# Tuning a nanobody against a DUF3343 protein

The target is a DUF3343 domain-containing protein from Bacillota, possibly one domain of it, and the binder is a nanobody.

Target sequence: MDTPAQPYLVITFPSTHAALKFDSAFKEKGAAKLVPVPREISSSCGLAARLPDQDATKLVASLAALDVEYEEIYRLVPGAKPRCLAPSPGR

Starting nanobody: QVQLQESGGGLVQAGGSLRLSCAASGTIGRIQAMGWYRQAPGKEREFVATIFSGGVIDYADSVKGRFTISRDNAKNTVYLQMNSLKPEDTAVYYCAVLLYSPSGEIYWGQGTQVTVSS

Here is the predicted structure of the unmutated complex.
């Protein structure tokens, strides 16, 4: 029953509106969940999206295609410091 | 509207090194990410490495410590230094570019063959 700690992704958003747009627009909704922003991450709004680990470049491309604003994308490994993979496009 | 020119592939013995290059040109805005993917015969294209505009680098676990991605911003060129090559690294390597653009389109190069013999 022991699964190794798996990385996962967290998307932060500049506003609750952006987070809700992500939730509405993301076609594979079963693979992503809105969650409170983890304590280790600084964010402009209190909602984030949690996703299974995946190709960050393709994820960023998908967010752009869906016209979803995001702030940052992090990879989290339980027990390790969050790693920012993608700064926001408006930066 | 974006053209990608790849180079540096070839045949090398296991343990050897190769350096891939990819230059982006054409009507390009700001580049958000440049990277490398690879596809071995009978397999899906897989992620190898990406460098984002802010300097953040991500590698596939299978290449960490052996491959190094770098970028020359003045030339809009990304490099992949491949050391300690293994036969399992044999694949067509594709350059990929993501622009800061509402299209969300990833631009792909034509690919360069890397063959690692034992």
């Amino acid at each position: 029953m022991d699964t190794p700690a798996q990385p996962y992704l967290v998307i932060t958003f500049p506003s609750t509106h952006a987070a809700l747009k992500f939730d509405s627009a993301f076609k594979e909704k079963g693979a992503a969940k809105l969650v409170p922003v983890p304590r280790e991450i600084s964010s402009s709004c209190g909602l984030a999206a949690r996703l299974p680990d995946q190709d960050a470049t393709k994820l960023v491309a998908s967010l752009a295609a869906l016209d979803v604003e995001y702030e940052e994308i992090y990879r989290l490994v339980p027990g390790a410091k969050p790693r920012c993979l993608a700064p926001s496009p408006g930066r | 509207q974006v053209q990608l020119q790849e180079s540096g592939g070839g045949l090398v013995q296991a343990g050897g090194s190769l350096r891939l290059s990819c230059a982006a040109s054409g009507t390009i805005g700001r580049i958000q990410a440049m990277g490398w993917y690879r596809q071995a015969p009978g397999k899906e294209r897989e992620f190898v490495a990406t460098i984002f505009s802010g300097g953040v680098i991500d590698y596939a676990d299978s290449v960490k410590g052996r491959f190094t991605i770098s970028r020359d911003n003045a030339k809009n060129t990304v490099y992949l230094q491949m050391n300690s090559l293994k036969p399992e690294d044999t694949a067509v390597y594709y350059c990929a570019v993501l622009l800061y653009s509402p299209s969300g389109e990833i631009y792909w190069g034509q690919g360069t063959q890397v063959t690692v013999s034992s």

The site combines a target helix (A56 to A65), nearby loop residues D55 and Y70, strands carrying R75, R83 and L85, and the tail around P89. Numbering is sequential along each chain rather than by an antibody scheme. All structures and changes in binding here are predicted, not measured.

Each candidate adds mutations to the template, meaning the best nanobody so far. Mutated positions always belong to the nanobody.

## Contacts across the three CDRs

Candidate 1 changes Q to Y at position 32, V to W at 56 and Y to W at 100. In the template, Q32 hydrogen-bonds to target Y70, while V56 and Y100 rest against target L85 and P89. Predicted binding is much weaker, and no reliable complex emerges. Three larger side chains may be more than the site can accommodate.

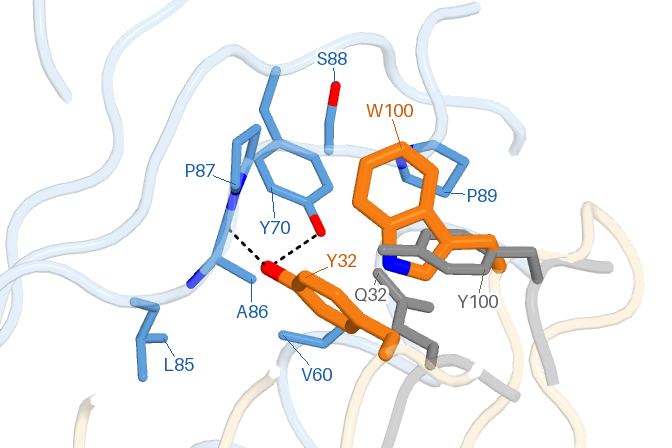
Q to Y at 32 and Y to W at 100 near target Y70 and P89, with old side chains gray, new ones orange and target residues blue. Dashes in these pictures mark polar contacts in a single prediction; the text follows the consensus of the predictions, so the two can differ.

Candidate 2 pairs Y to F at position 100, against target P89, with I to N at 106, against target K58 and A61. The calculation strongly disfavors it and cannot place the nanobody with confidence. Losing hydrophobic cover on the helix is a plausible cause.

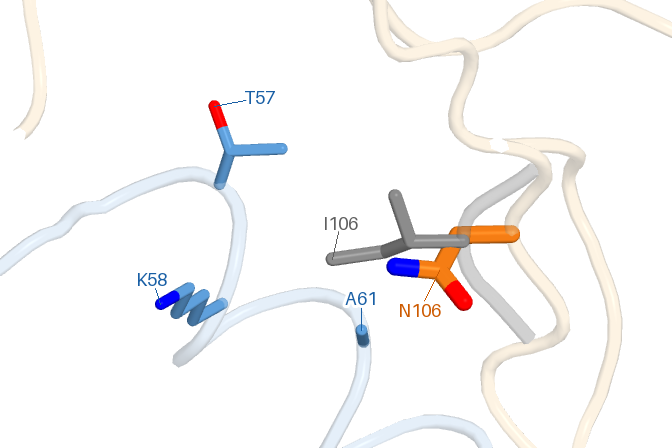
I to N at 106, overlaid on the template pose, near target K58 and A61.

Candidate 3 has L to M at position 98 and S to G at 103. L98 sits against target T57, V60 and A61, and S103 grazes target A65. Predicted binding is weaker. Both new residues keep the same partners, so the contacts do not explain the loss, though flexible methionine may cost more to hold still.

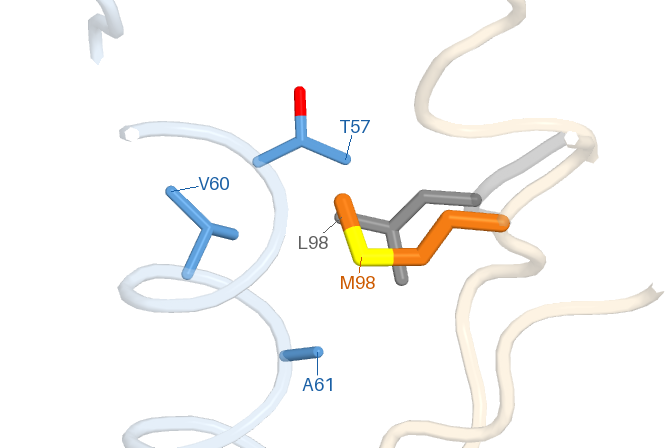
L to M at 98 beside target T57, V60 and A61.

Candidate 4 makes I to V at position 57 and D to S at 58. The I57 backbone hydrogen-bonds to target R83, and D58 forms salt bridges with target R75 and R83. The pair is heavily disfavored by the calculation, with no dependable pose. Valine keeps the same backbone, so the lost negative charge is the likelier problem.

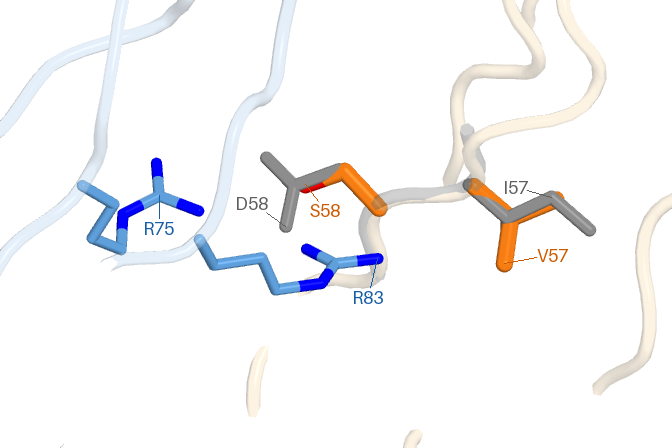
D to S at 58 and I to V at 57, overlaid near target R75 and R83.

Candidate 5 combines T to N at position 50 with F to Y at 52. T50 hydrogen-bonds to target T57, and F52 nestles among target A56, L85 and A86. Predicted binding drops sharply, and the pose is uncertain. A tyrosine hydroxyl may suit that nonpolar patch poorly, but neither mutation is tested alone.

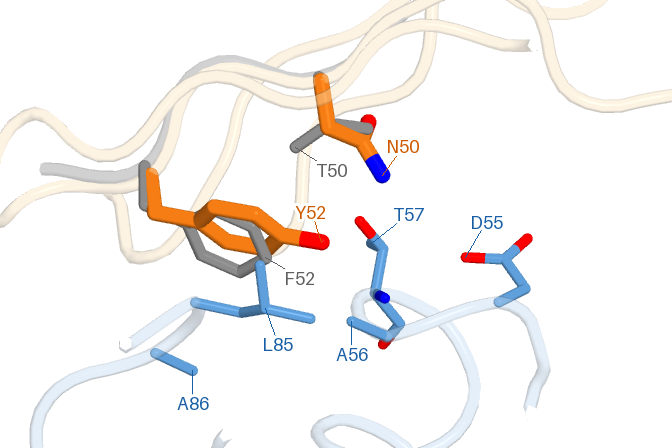
F to Y at 52 and T to N at 50, overlaid near target A56, T57 and L85.

Candidate 6 brings V to I at position 56, L to F at 99 and Y to F at 100. V56 contacts target L85, Y100 contacts target P89, and L99 has no consistent partner. Predicted binding is essentially unchanged, so the template stays. I56 and F100 keep those contacts, and nanobody F47 now meets target D55. The Y100 hydroxyl looks dispensable, which points toward position 106 in candidate 2.

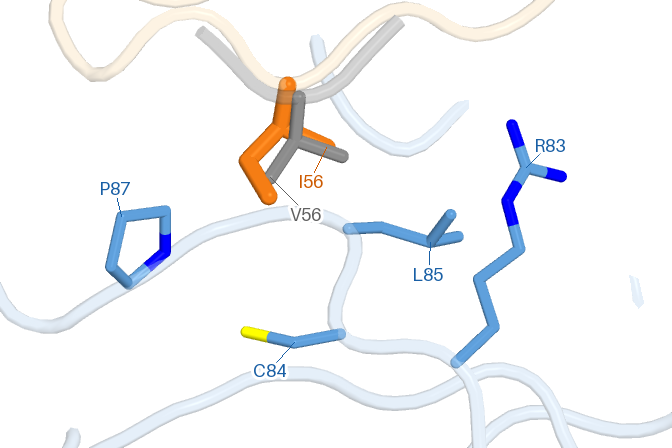
V to I at 56 beside target R83, C84, L85 and P87.

## CDR3 along the target helix

Candidate 7 changes L to I at position 98, against target T57, V60 and A61, and G to N at 104, which skims target A61, A64 and A65. It is strongly disfavored by the calculation and yields no trustworthy pose. Isoleucine branches closer to the backbone than leucine, and asparagine adds a side chain where there is none. Either could spoil the fit.

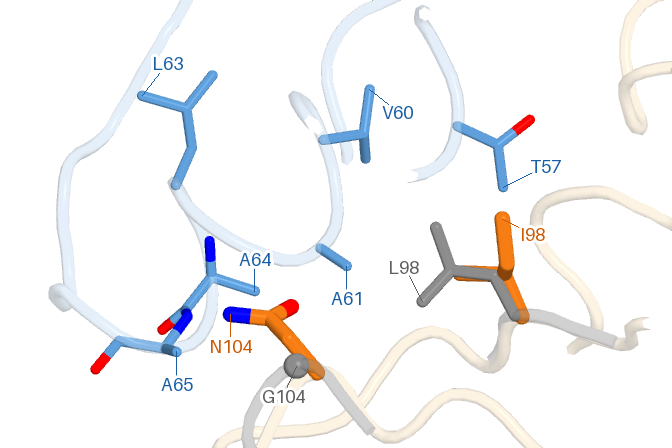
G to N at 104 and L to I at 98, overlaid near target V60, A61 and A64.

Candidate 8 carries I to W at position 57, L to H at 98 and P to Y at 102. The old residues supply, respectively, the backbone bond to target R83, the helix packing and a light touch on target A64 and A65. Predicted binding is far weaker, without a settled complex. Polar histidine may suit the helix poorly, and both large rings could add strain.

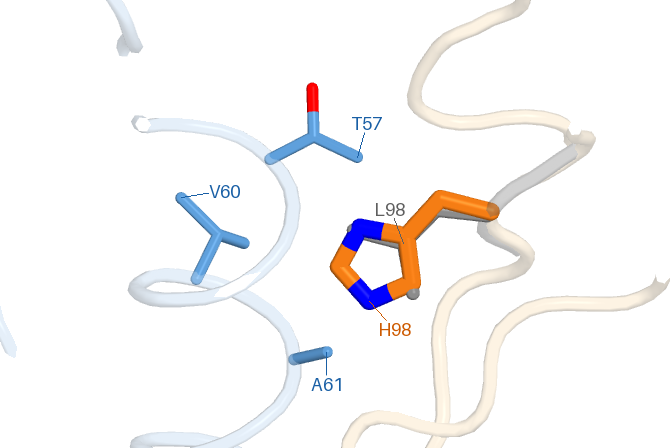
L to H at 98, overlaid near target T57, V60 and A61.

Candidate 9 has T to N at position 50, Y to H at 100 and I to H at 106. These positions bond to target T57, lean on target P89 and cover target K58 and A61, respectively. The calculation disfavors it by a wide margin, leaving the contacts unresolved. As in candidate 2, a polar residue at 106 may give up useful packing.

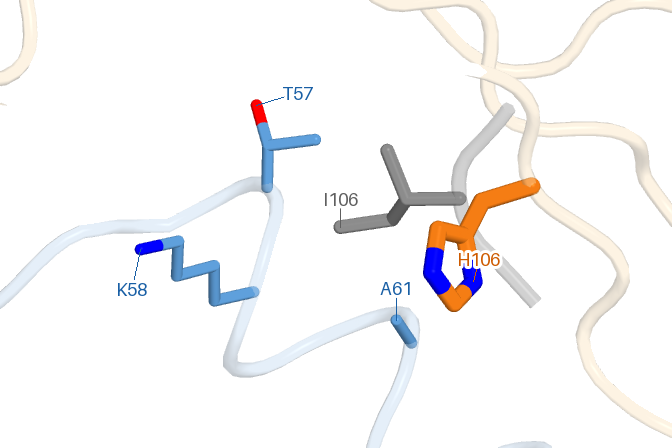
I to H at 106, overlaid near target T57, K58 and A61.

## CDR1 and the rim of the interface

Candidate 10 makes R to W at position 30, Q to D at 32 and I to E at 57. R30 brushes target P89 and R91, Q32 bonds to target Y70, and the I57 backbone bonds to target R83. Predicted binding falls steeply, and no credible pose remains. The shorter aspartate might miss Y70, but three simultaneous charge changes obscure the cause.

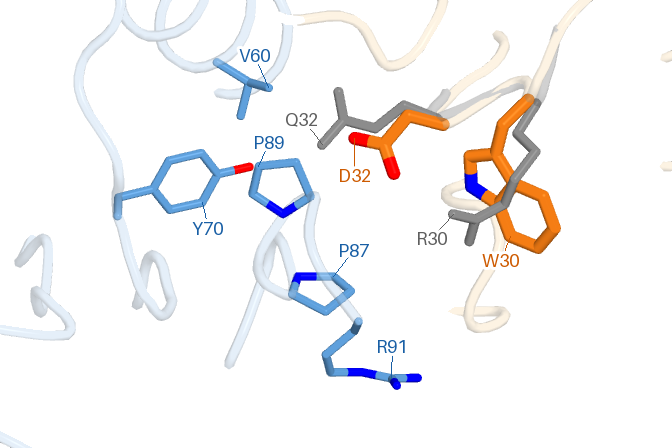
Q to D at 32 and R to W at 30, overlaid near target Y70, P89 and R91.

Candidate 11 combines A to F at position 33, I to T at 57 and S to R at 103. A33 and S103 lightly contact target T57 and A65, while I57 makes its backbone bond to target R83. This set is strongly disfavored by the calculation, and its placement is unclear. There may be no room for a phenyl ring where alanine already reaches the helix.

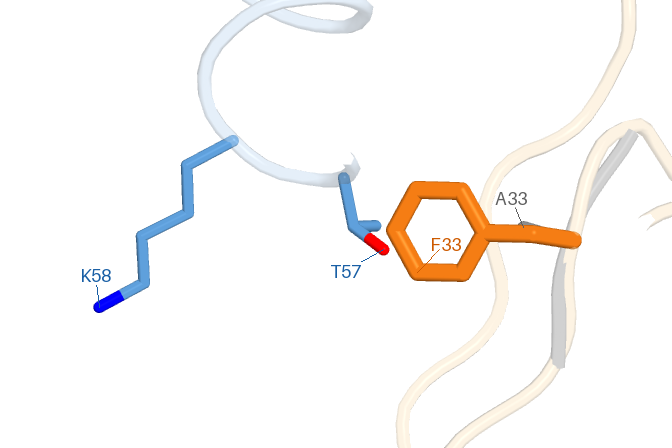
A to F at 33, overlaid near target T57 and K58.

Candidate 12 changes S to G at position 103, at the edge of target A65, and G to L at 104, just reaching target A61, A64 and A65. Predicted binding is much weaker, with no reliable structure. Together with candidate 7, this suggests that position 104 needs glycine's small size or backbone freedom.

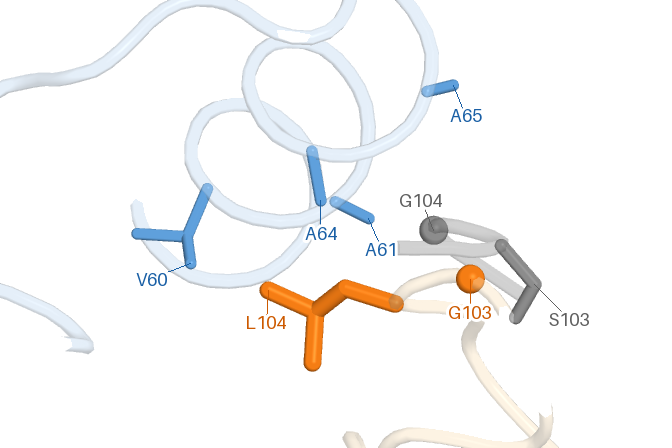
G to L at 104 and S to G at 103, overlaid near target A61, A64 and A65.

## CDR2 between helix and strands

Candidate 13 pairs F to H at position 52, against target A56, L85 and A86, with S to A at 101, in glancing contact with target A64. The calculation heavily disfavors it and gives no firm pose. Histidine keeps a ring but is probably too polar for this patch.

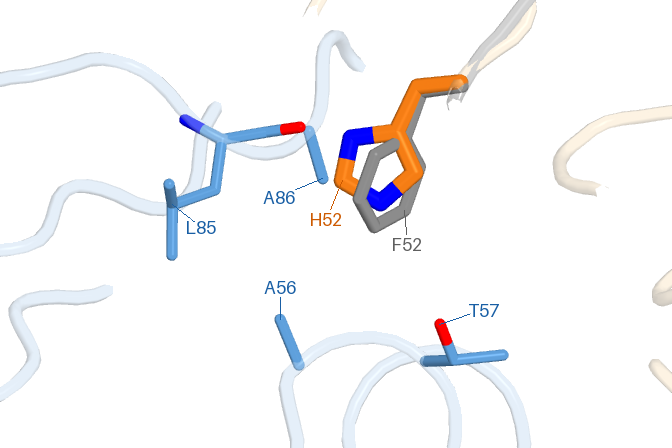
F to H at 52, overlaid near target A56, L85 and A86.

Candidate 14 has D to L at position 58, the partner of target R75 and R83, and L to P at 98, on target T57, V60 and A61. Predicted binding weakens greatly, and the complex is poorly defined. Leucine cannot form salt bridges, and proline may distort the base of CDR3.

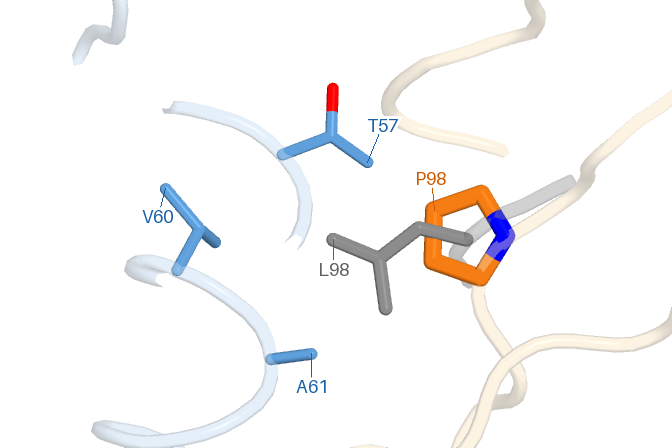
L to P at 98, overlaid near target T57, V60 and A61.

Candidate 15 brings R to Y at position 30, F to L at 52 and V to A at 56. R30 grazes target P89 and R91, while F52 and V56 share the patch around target L85. It is strongly disfavored by the calculation, with no convincing pose. Smaller side chains at 52 and 56 may leave that patch underfilled, even though both are nonpolar.

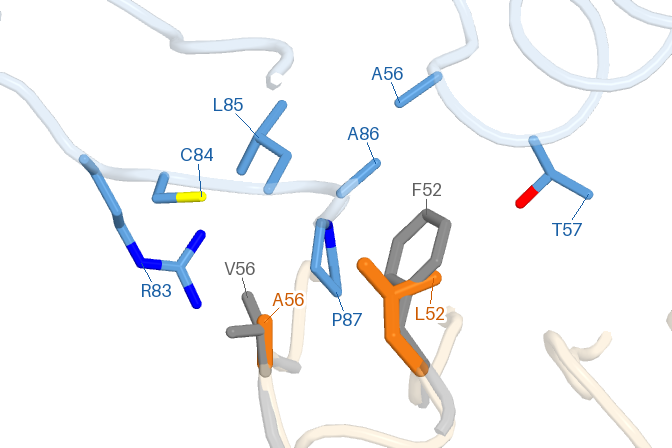
F to L at 52 and V to A at 56, overlaid near target A56, L85 and A86.

Candidate 16 makes F to Q at position 52, on target A56, L85 and A86, and Y to W at 100, on target P89. Predicted binding is far weaker, and the new contacts cannot be assigned. Every F52 replacement so far accompanies a large loss, suggesting that the phenyl ring matters, although none comes alone.

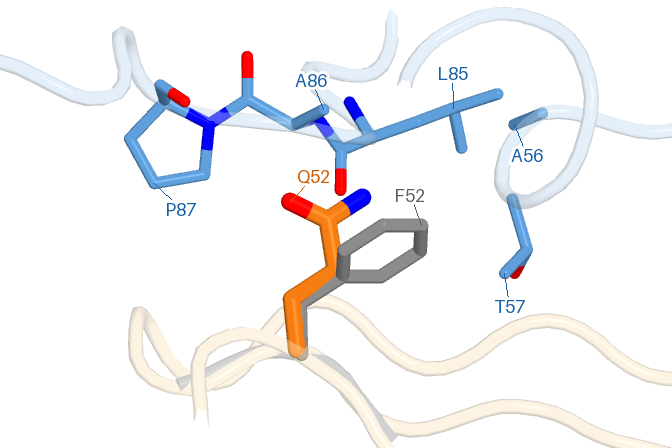
F to Q at 52, overlaid near target A56, L85 and A86.

Candidate 17 combines T to N at position 50, I to T at 57 and S to G at 103. The old residues provide the hydrogen bond to target T57, the backbone bond to target R83 and a slight contact with target A65. Predicted binding is stronger, and this becomes the template.

Both hydrogen bonds persist, and G103 skims target A61, A64 and A65. Nanobody F52 gains contacts with target V60 and P87, and framework W108 reaches target K58, so the nanobody may seat more snugly. No single mutation can take the credit. All three also occur in disfavored candidates, which shifts suspicion toward their companions there.

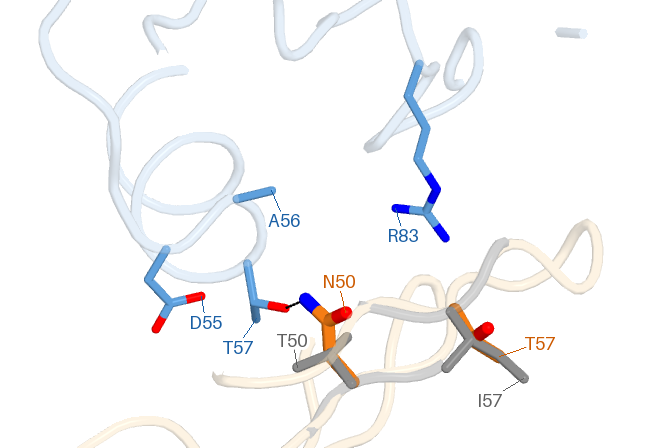
T to N at 50 and I to T at 57 beside target D55, A56, T57 and R83.

Candidate 18 changes D to N at position 58 and L to N at 98. In the new template, D58 pairs with target R75 and R83 and touches target L85, while L98 still covers the helix. The calculation strongly disfavors it and finds no secure pose. Sizes change little, so the loss probably reflects missing charge at 58, added polarity at 98, or both.

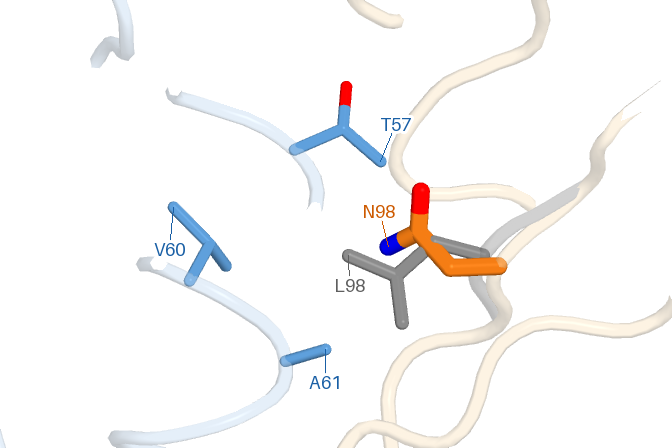
L to N at 98, overlaid near target T57, V60 and A61.

Candidate 19 has S to Y at position 53 and L to P at 99. Neither old residue contacts the target consistently. The pair is favored by the calculation and is carried forward. Y53 only brushes target P87, and P99 has no lasting partner, so direct contacts explain little. Proline might steady CDR3, but its effect cannot be separated from the tyrosine's.

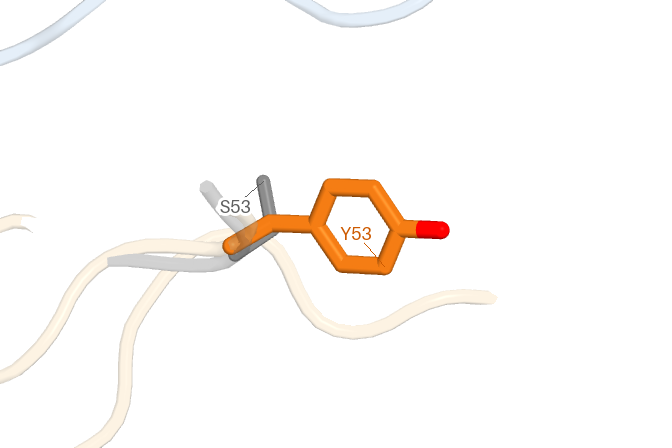
S to Y at 53, with no target residue close enough to be drawn.

## What this target wants from a binder

The best design is candidate 19, carrying N50, Y53, T57, P99 and G103. Its predicted binding is much stronger than the starting nanobody's, though the modelled interface is only moderately confident.

Final nanobody: QVQLQESGGGLVQAGGSLRLSCAASGTIGRIQAMGWYRQAPGKEREFVANIFYGGVTDYADSVKGRFTISRDNAKNTVYLQMNSLKPEDTAVYYCAVLPYSPGGEIYWGQGTQVTVSS

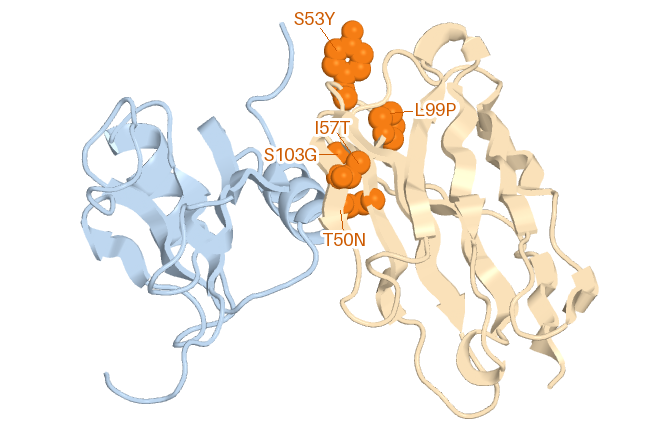
The whole final complex, with the target pale blue, the nanobody pale orange and side chains that differ from the start as orange spheres.

The predictions favor a closely fitted hydrophobic center: phenylalanine at 52 between the target helix and target L85 to P87, leucine at 98 on target T57, V60 and A61, and isoleucine at 106 over target K58 and A61. Valine or isoleucine appears acceptable at 56, as does tyrosine or phenylalanine at 100.

Around that center, they favor aspartate at 58 facing target R75 and R83. Hydrogen bonds run from nanobody Q32, Y37 and N50 to target Y70, D55 and T57, respectively, and from the backbone at 57 to target R83.

Because every candidate carries several mutations, these preferences are inferences. The calculation argues against neutralizing position 58, putting polar or reshaped side chains at 52 and 98, making 106 polar, or adding bulk at 33 and 104. The predicted gains come from keeping the central contacts and adjusting their neighbors.